The starting design was an antibody Fv for which no confident pose could be found on its target, an Hpt domain-containing protein from Victivallis vadensis. Every structure and outcome described here reflects a prediction model's view of the interface, not a laboratory result.

Target sequence: MKSAILDHLRENFEITGDNAVMVLDTYCQTLERHVRELGAAINDEDILKIRAVTHSMMGCSSNVGAISILKRAGEINQAAHRRDLSAARRSYALLCEEVRNLD

Starting design: VH: QVQLVESGGGLIQPGGSLRLSCAVSGFISSIRSMTWVRQAPGKGLEWVSVILRSGSTYYADSVVGRFTISRDNSKNTLYLQMNSLRAEDTAVYYCASTIPSDRGSSGLNYWGQGTLVTVSS VL: DIQMTQSPSTLSASVGDRVTITCRASQSIEDLLAWYQQKPGKAPKLLIYDASKLQSGVPSRFSGSGSGTEFTLTISSLQPDDFATYYCQQTYDSSRITFGQGTKVDIK

Backbone model:
């Protein structure tokens, strides 16, 4: 995933070198925070918070070309709109696996 | 059977402190959101505070900074620590909870009988 | 905060009447609204959740409808046990719970 993000930054924004590393590091820190916030919101059964956090994740992930994270956040967002917490929990588990395997 | 029983109400002077307890039976309190709601004499229902399943806490603007919600999972008990009490805090205080749901939010379907707090000189 | 406004504040009705109480939210809350009944000296009792779903043990003469910002509680044929105060509550924002101001249903 990280190399795909670096390719996206270079190809779409002409961002390379130390600047691309800084953007990637910022994205990863933001992603870790979002994943924690999303876990708490799902545990709280807080549909409104799930929608808000996943919306932010989709925006950030789209900007850096993190396609797999964008897809998972979108699935969780749509499950929250349907008020389907079981589907949200399943997609969250897959998201967590993808984040753990980031490297 | 689910039961919520409040205790710790009484007469206190302005500026005083009081701790309310809500004994929970029939479920483990950490698996639900737990809520304090108060009702001044002859008035409507006013939300005071909530503690979510995650442990996150939220407060009404009228009590933030003065009241603290907490729970003790080993005693299955919800608390409301009330400091810097004012005459306008005079009310019956209820604890309440919801049934967990795969659809998210639902109404407060369990209520205690309430405990009276009177703040007066 | 999501403000909840009930109307009327008070109404008088006779046994057998059809009673309708309205609740308005300051923003859309979808169908995430609950109704409560409270009698003097008692805790509130949940009647309706998700705008229209009847809580277990509540008589079928109670019904709820609405979505978005406008909601109604209806008692199809008022019984003596139904003289009470009724509150709506939005369940949309679990971190900022708000109630309507209440509607008192009085005899005649």
């Amino acid at each position: 995933m990280k190399s795909a993000i670096l390719d996206h930054l270079r190809e779409n924004f002409e961002i390379t070198g130390d600047n691309a590393v800084m953007v990637l590091d910022t994205y990863c820190q933001t992603l870790e925070r979002h994943v924690r916030e999303l876990g708490a919101a799902i545990n709280d059964e807080d549909i409104l918070k799930i929608r808000a956090v996943t919306h932010s994740m989709m925006g950030c992930s789209s900007n850096v070309g993190a396609i797999s994270i964008l897809k998972r956040a979108g699935e969780i967002n749509q499950a929250a709109h349907r008020r389907d917490l079981s589907a949200a929990r399943r997609s969250y588990a897959l998201l967590c696996e993808e984040v753990r395997n980031l490297d | 059977q689910v039961q919520l029983v409040e205790s710790g109400g009484g007469l206190i002077q302005p500026g005083g402190s009081l701790r309310l307890s809500c004994a929970v039976s029939g479920f483990i309190s950490s698996i639900r959101s737990m809520t304090w709601v108060r009702q001044a004499p002859g008035k409507g229902l006013e939300w005071v505070s909530v503690i979510l399943r995650s442990g996150s806490t939220y407060y009404a603007d009228s009590v933030v900074g003065r009241f603290t919600i907490s729970r003790d999972n080993s005693k299955n008990t919800l608390y409301l620590q009330m400091n810097s009490l004012r005459a306008e805090d005079t009310a019956v205080y209820y604890c309440a909870s919801t049934i967990p749901s795969d659809r998210g939010s639902s109404g407060l379907n369990y209520w205690g009988q309430g405990t009276l707090v009177t703040v007066s000189s | 905060d999501i403000q909840m406004t009930q109307s009327p504040s008070t109404l008088s009705a006779s046994v057998g009447d059809r009673v309708t109480i309205t609740c308005r939210a300051s923003q859309s809350i979808e169908d995430l609204l609950a109704w409560y009944q409270q009698k003097p000296g008692k805790a509130p009792k949940l009647l309706i959740y998700d705008a229209s779903k009847l809580q277990s043990g509540v008589p079928s003469r109670f019904s709820g409808s609405g979505s978005g910002t406008e909601f109604t509680l209806t008692i199809s044929s008022l019984q003596p046990d139904d003289f009470a105060t009724y509150y709506c509550q939005q369940t949309y924002d679990s971190s900022r719970i708000t109630f309507g101001q209440g509607t008192k249903v009085d005899i005649k």

Residues are numbered sequentially along each chain. Binder residues are marked VH or VL, and all others belong to the target. Each design carried one edit to the parent, the best design up to that point.

The first design changed VH glycine 104 to asparagine in CDR-H3, where no contacts could yet be assigned. Binding was expected to be weaker than the parent's, and the edit was dropped. The pose remained uncertain, so contacts offered no explanation.

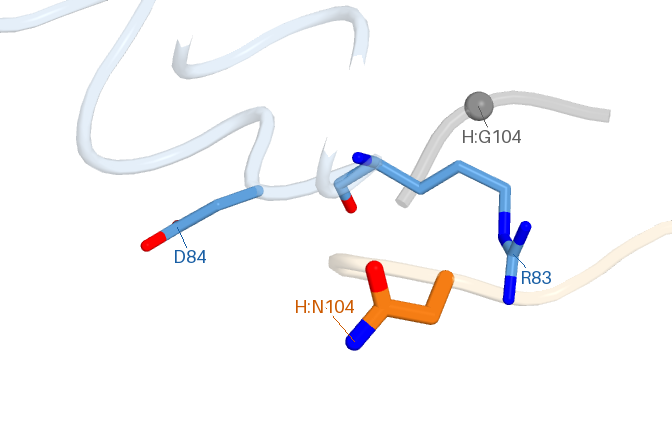
VH glycine 104 to asparagine near Arg83 and Asp84, with the old binder laid onto the new pose, the old side chain gray, the new one orange and target residues blue. The close-ups each come from a single predicted structure, whose polar contacts are dashed; a bond that most other predictions lack is treated as absent in the text.

Next door, VH arginine 103 to glutamate reversed the charge of another residue with no assignable partner. According to the model, this likely diminished binding, and it was set aside. The Fv still had no settled placement from which to read a cause.

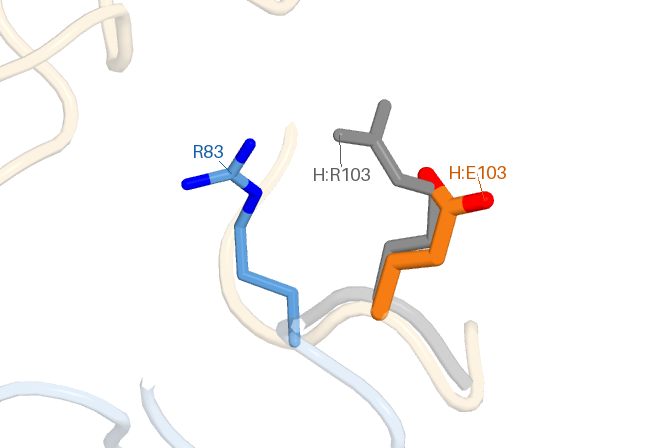
VH arginine 103 to glutamate, with Arg83.

In CDR-L3, VL serine 95 to arginine replaced a small polar residue whose contacts were likewise unknown. The result was probably a far better binder, and it became the parent. A pose emerged in which VL Arg95 formed a salt bridge with Asp46, despite lying near the like charge of Lys49. Pairing with this acidic loop plausibly anchored the Fv.

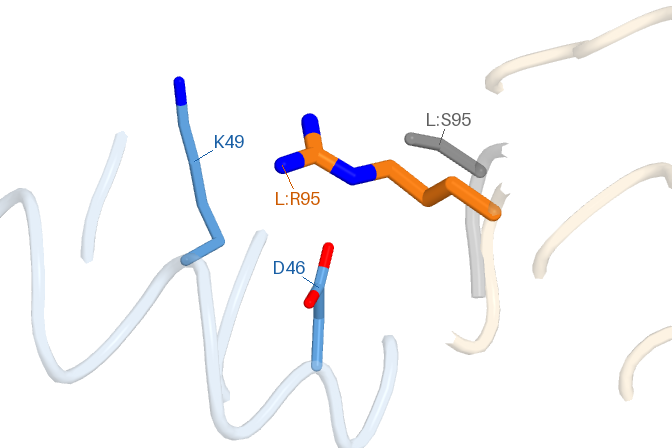
VL serine 95 to arginine, with Asp46 and Lys49.

VL glutamate 30 to tryptophan altered a CDR-L1 residue that formed salt bridges with Arg51 and Arg83 and rested against the latter. Predicted binding worsened greatly, and the parent stayed. The pose became uncertain again, probably because a neutral ring could not replace a carboxylate between two arginines.

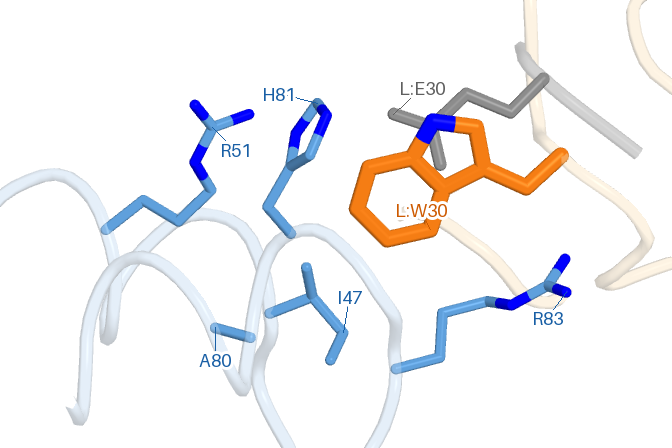
VL glutamate 30 to tryptophan, with Arg51, Arg83 and their neighbors.

VH arginine 53 to lysine was tried in CDR-H2. The arginine lay against Asn43, hydrogen-bonded through its backbone to Asp44 and paired with Glu45. Modelled binding held about steady, and arginine was retained. Lysine kept the first two contacts but lost the salt bridge and approached the positive Arg89, suggesting that this salt bridge was dispensable.

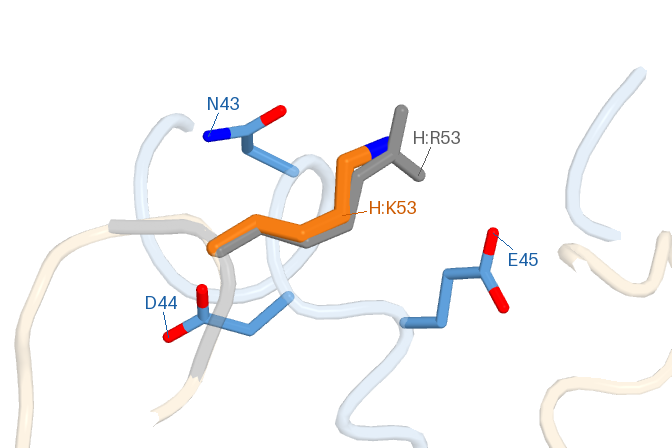
VH arginine 53 to lysine, with Asn43, Asp44 and Glu45.

VH tyrosine 58 to serine shrank a CDR-H2 residue that had no consistent contact with the target. Binding was expected to be stronger, and this design became the parent. Serine made no steady contact either, but VL Arg95 gained a salt bridge with Asp44 and no longer lay close to Lys49. Removing the ring may have let the neighboring loops settle more favorably.

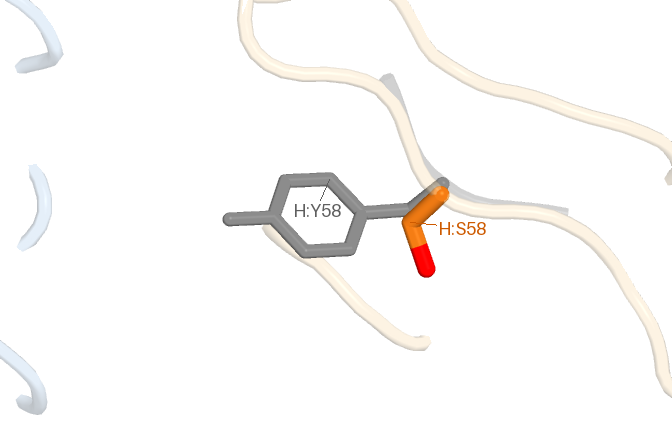
VH tyrosine 58 to serine, with no target residue close enough to draw.

VH serine 54 to phenylalanine replaced a residue that hydrogen-bonded to Asp44 through both backbone and side chain. The model indicated that binding likely diminished, so serine stayed. The ring packed against Ala40, Asn43 and Asp44, and the backbone bond survived. New hydrogen bonds formed elsewhere, but the backbone bonds from VH Arg53 to Asp44 and VH Ser101 to Glu45 disappeared. The added packing apparently did not repay the loss of the hydroxyl and the rearrangement.

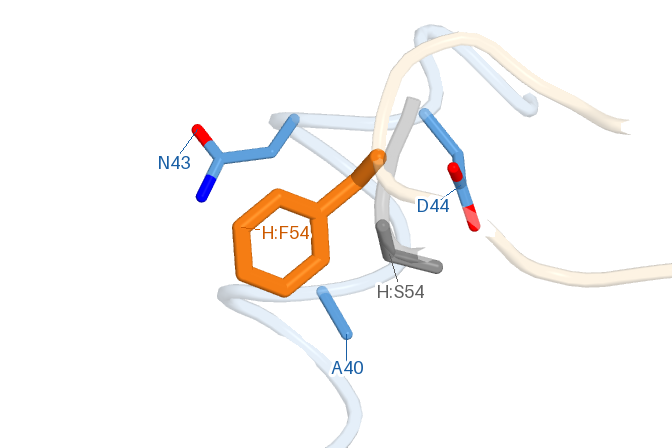
VH serine 54 to phenylalanine, with Ala40, Asn43 and Asp44.

VL glutamate 30 to glutamine kept the shape of the residue bridging Arg51 and Arg83 while removing its charge. This was probably a far worse binder, and it was discarded. Glutamine only grazed His81, and VH Asp102 lost a hydrogen bond to the Ser86 backbone. Together with the tryptophan result, this pointed to a need for the negative charge itself.

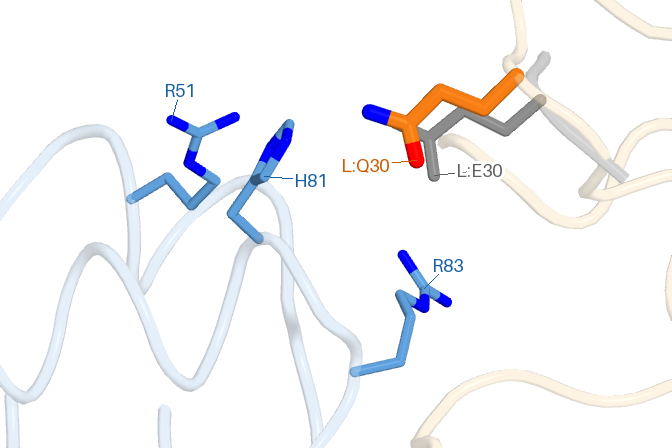
VL glutamate 30 to glutamine, with Arg51, His81 and Arg83.

VH glycine 107 to proline altered a CDR-H3 position with no lasting target contact. Predicted binding improved, and the edit was carried forward. Proline also stayed clear of the target, but VH Arg32 in CDR-H1 gained hydrogen bonds to the backbones of Asp44 and Glu45. VH Arg103 stopped pressing against the like-charged Arg83. Proline restricts the backbone and may have held the loop in a more suitable shape.

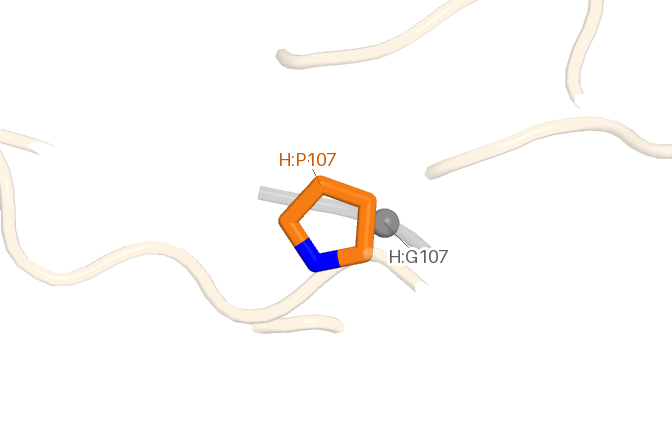
VH glycine 107 to proline, with no target residue close enough to draw.

VH leucine 52 to isoleucine moved the branch point of a CDR-H2 side chain that rested on Asp44. Modelled binding dropped sharply, and leucine was kept. Isoleucine still touched Asp44, but VH Arg53 lost its packing on Asn43, its backbone bond to Asp44 and its salt bridge with Glu45. Branching nearer the backbone may have displaced this neighbor, showing how disruptive a conservative edit can be.

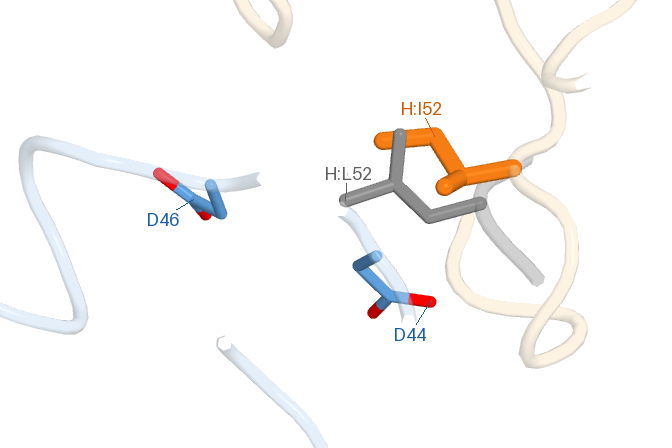
VH leucine 52 to isoleucine, with Asp44 and Asp46.

VH aspartate 102 to tyrosine changed a well-connected CDR-H3 residue. Although close to the like-charged Asp84, the aspartate packed against Leu85, shared a backbone hydrogen bond with it, bonded to the backbone and side chain of Ser86, and paired with Arg89. Binding was expected to be weaker, and the parent stood. Tyrosine made only a backbone bond to Glu45, which VH Ser101 and VH Gly104 also engaged in new ways. The loop seemed to have lost its hold on the helix starting at Leu85, where exposed backbone amides would suit a small carboxylate.

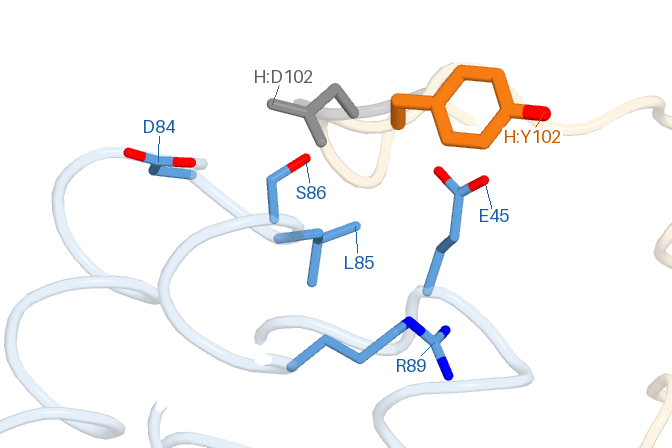
VH aspartate 102 to tyrosine, with Glu45, Asp84, Leu85, Ser86 and Arg89.

VH arginine 103 to glutamine neutralized a residue whose backbone hydrogen-bonded to Arg83. By the model's account, binding likely diminished greatly, and the edit was rejected. Glutamine lost that bond and merely brushed Ile47, Arg83 and Leu85, although VL Asp31 gained a salt bridge with Arg83. Since glutamate had also fared worse, arginine may have helped shape the loop, but the contacts did not show how.

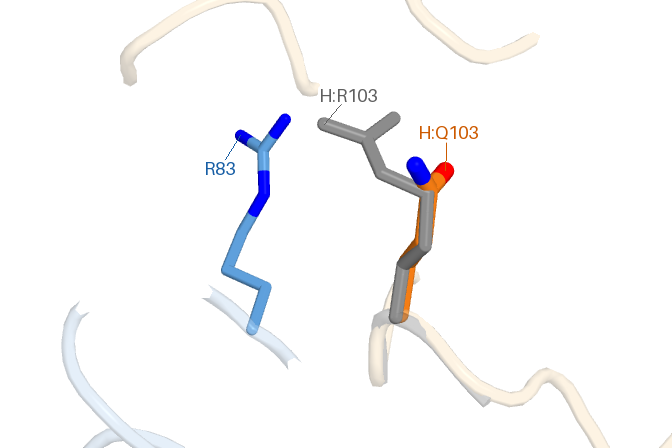
VH arginine 103 to glutamine, with Arg83.

VH serine 105 to proline replaced a residue in only fleeting contact with Arg83. The design was probably a worse binder and was not kept. Proline packed against Ile47 and VL Asp31 paired with Arg83, but VH Arg32 lost its backbone-directed bonds to Asp44 and Glu45. Stiffening this position may have pulled the Fv off its register on the acidic loop.

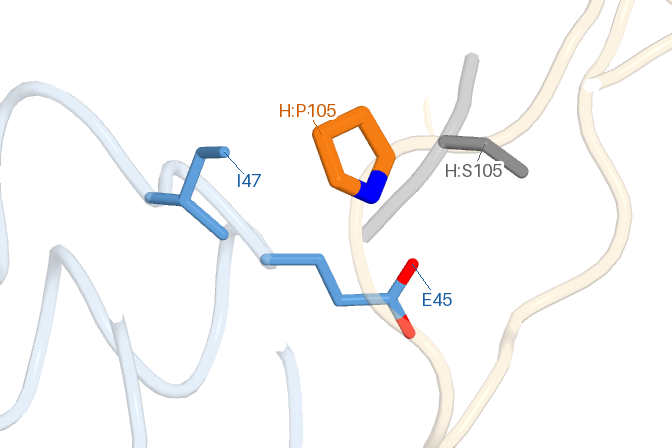
VH serine 105 to proline, with Glu45 and Ile47.

VL tyrosine 92 to phenylalanine removed the hydroxyl from a CDR-L3 residue lying against Leu48. Predicted binding was essentially unchanged, so the parent remained. Phenylalanine preserved the packing and added a backbone bond to Arg83, suggesting that the ring mattered more than the hydroxyl.

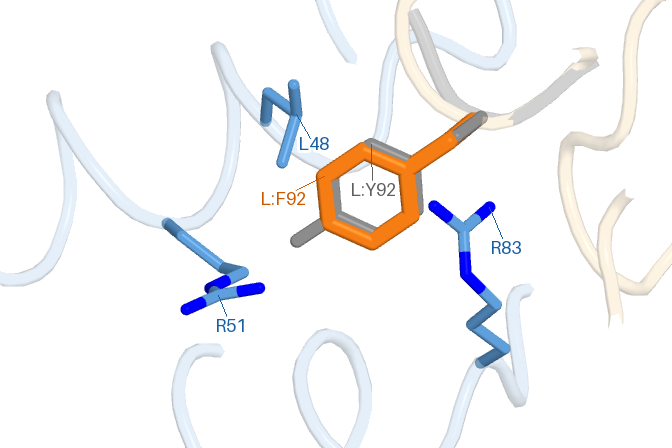
VL tyrosine 92 to phenylalanine, with Leu48, Arg51 and Arg83.

VH arginine 53 to proline replaced a residue that now bonded to the Asn43 backbone as well as packing there, bonding to Asp44 and pairing with Glu45. Modelled binding fell, and arginine stayed. Proline only rested on Asp44, and VH Arg32 lost its bonds to the acidic loop. Unlike the tolerated lysine, proline has no backbone NH to offer Asp44, which probably contributed.

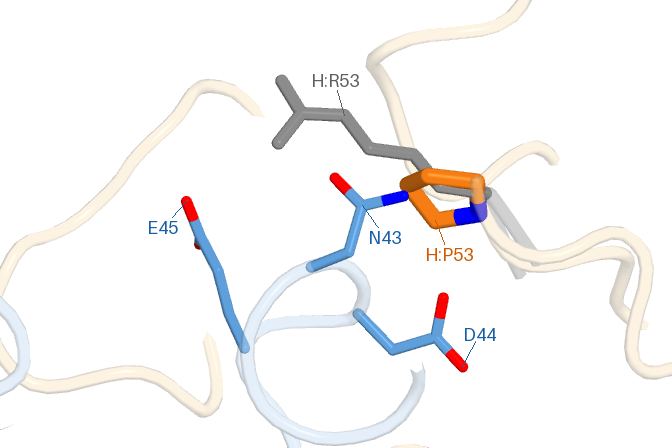
VH arginine 53 to proline, with Asn43, Asp44 and Glu45.

VH glycine 104 to histidine added bulk where the parent only skimmed Glu45, Ile47, Arg83 and Leu85. Binding was expected to be weaker, and the edit was dropped. Histidine bonded to Glu45 and packed against it, Ile47 and Leu85. However, VH Arg32 lost its bond to the Asp44 backbone, VH Ser101 lost its bond to Glu45, and VH Arg103 approached the like charge of Arg83. As asparagine had also fared worse, the loop may have needed glycine's small size or flexibility.

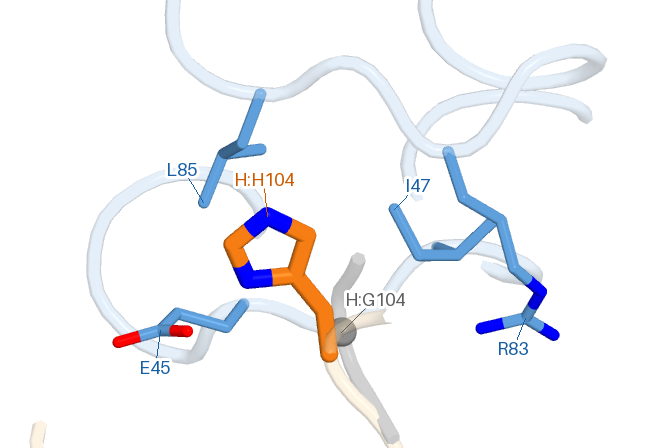
VH glycine 104 to histidine, with Glu45, Ile47, Arg83 and Leu85.

The best design combined VL serine 95 to arginine, VH tyrosine 58 to serine and VH glycine 107 to proline. It had a confident modelled interface and was predicted to bind far better than the start.

Final design: VH: QVQLVESGGGLIQPGGSLRLSCAVSGFISSIRSMTWVRQAPGKGLEWVSVILRSGSTSYADSVVGRFTISRDNSKNTLYLQMNSLRAEDTAVYYCASTIPSDRGSSPLNYWGQGTLVTVSS VL: DIQMTQSPSTLSASVGDRVTITCRASQSIEDLLAWYQQKPGKAPKLLIYDASKLQSGVPSRFSGSGSGTEFTLTISSLQPDDFATYYCQQTYDSRRITFGQGTKVDIK

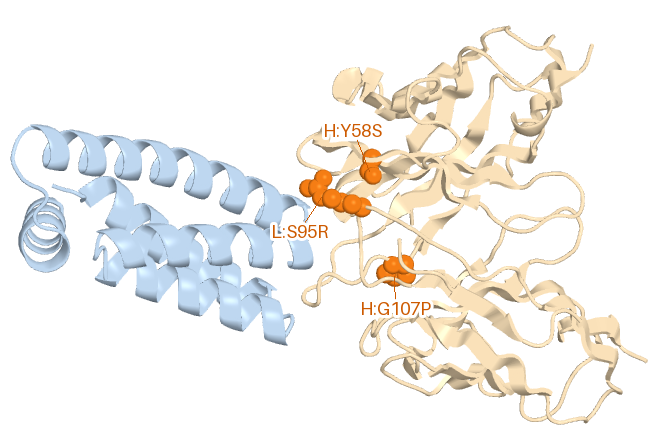
The final complex, with the target pale blue, the binder pale orange and the side chains that differ from the start as orange spheres.

The predictions favored a binder that met the acidic loop from Asp44 to Asp46 with positive charges and hydrogen bonds. These came from VL Arg95, VH Arg32, VH Ser54, the backbone of VH Ser101 and arginine or lysine at VH 53, supported by VH Leu52. The target's basic residues called for carboxylates, VL Glu30 at Arg83 and VH Asp102 at Arg89 and Ser86. Leu48 suited an aromatic ring at VL 92, while VH 103 did best as arginine. Away from direct contact, serine at VH 58 and proline at VH 107 were preferred. The edits to avoid were those that removed either carboxylate, put isoleucine at VH 52 or proline at VH 53 or 105, or enlarged VH 54 or 104. Extra packing did not help when it cost established hydrogen bonds.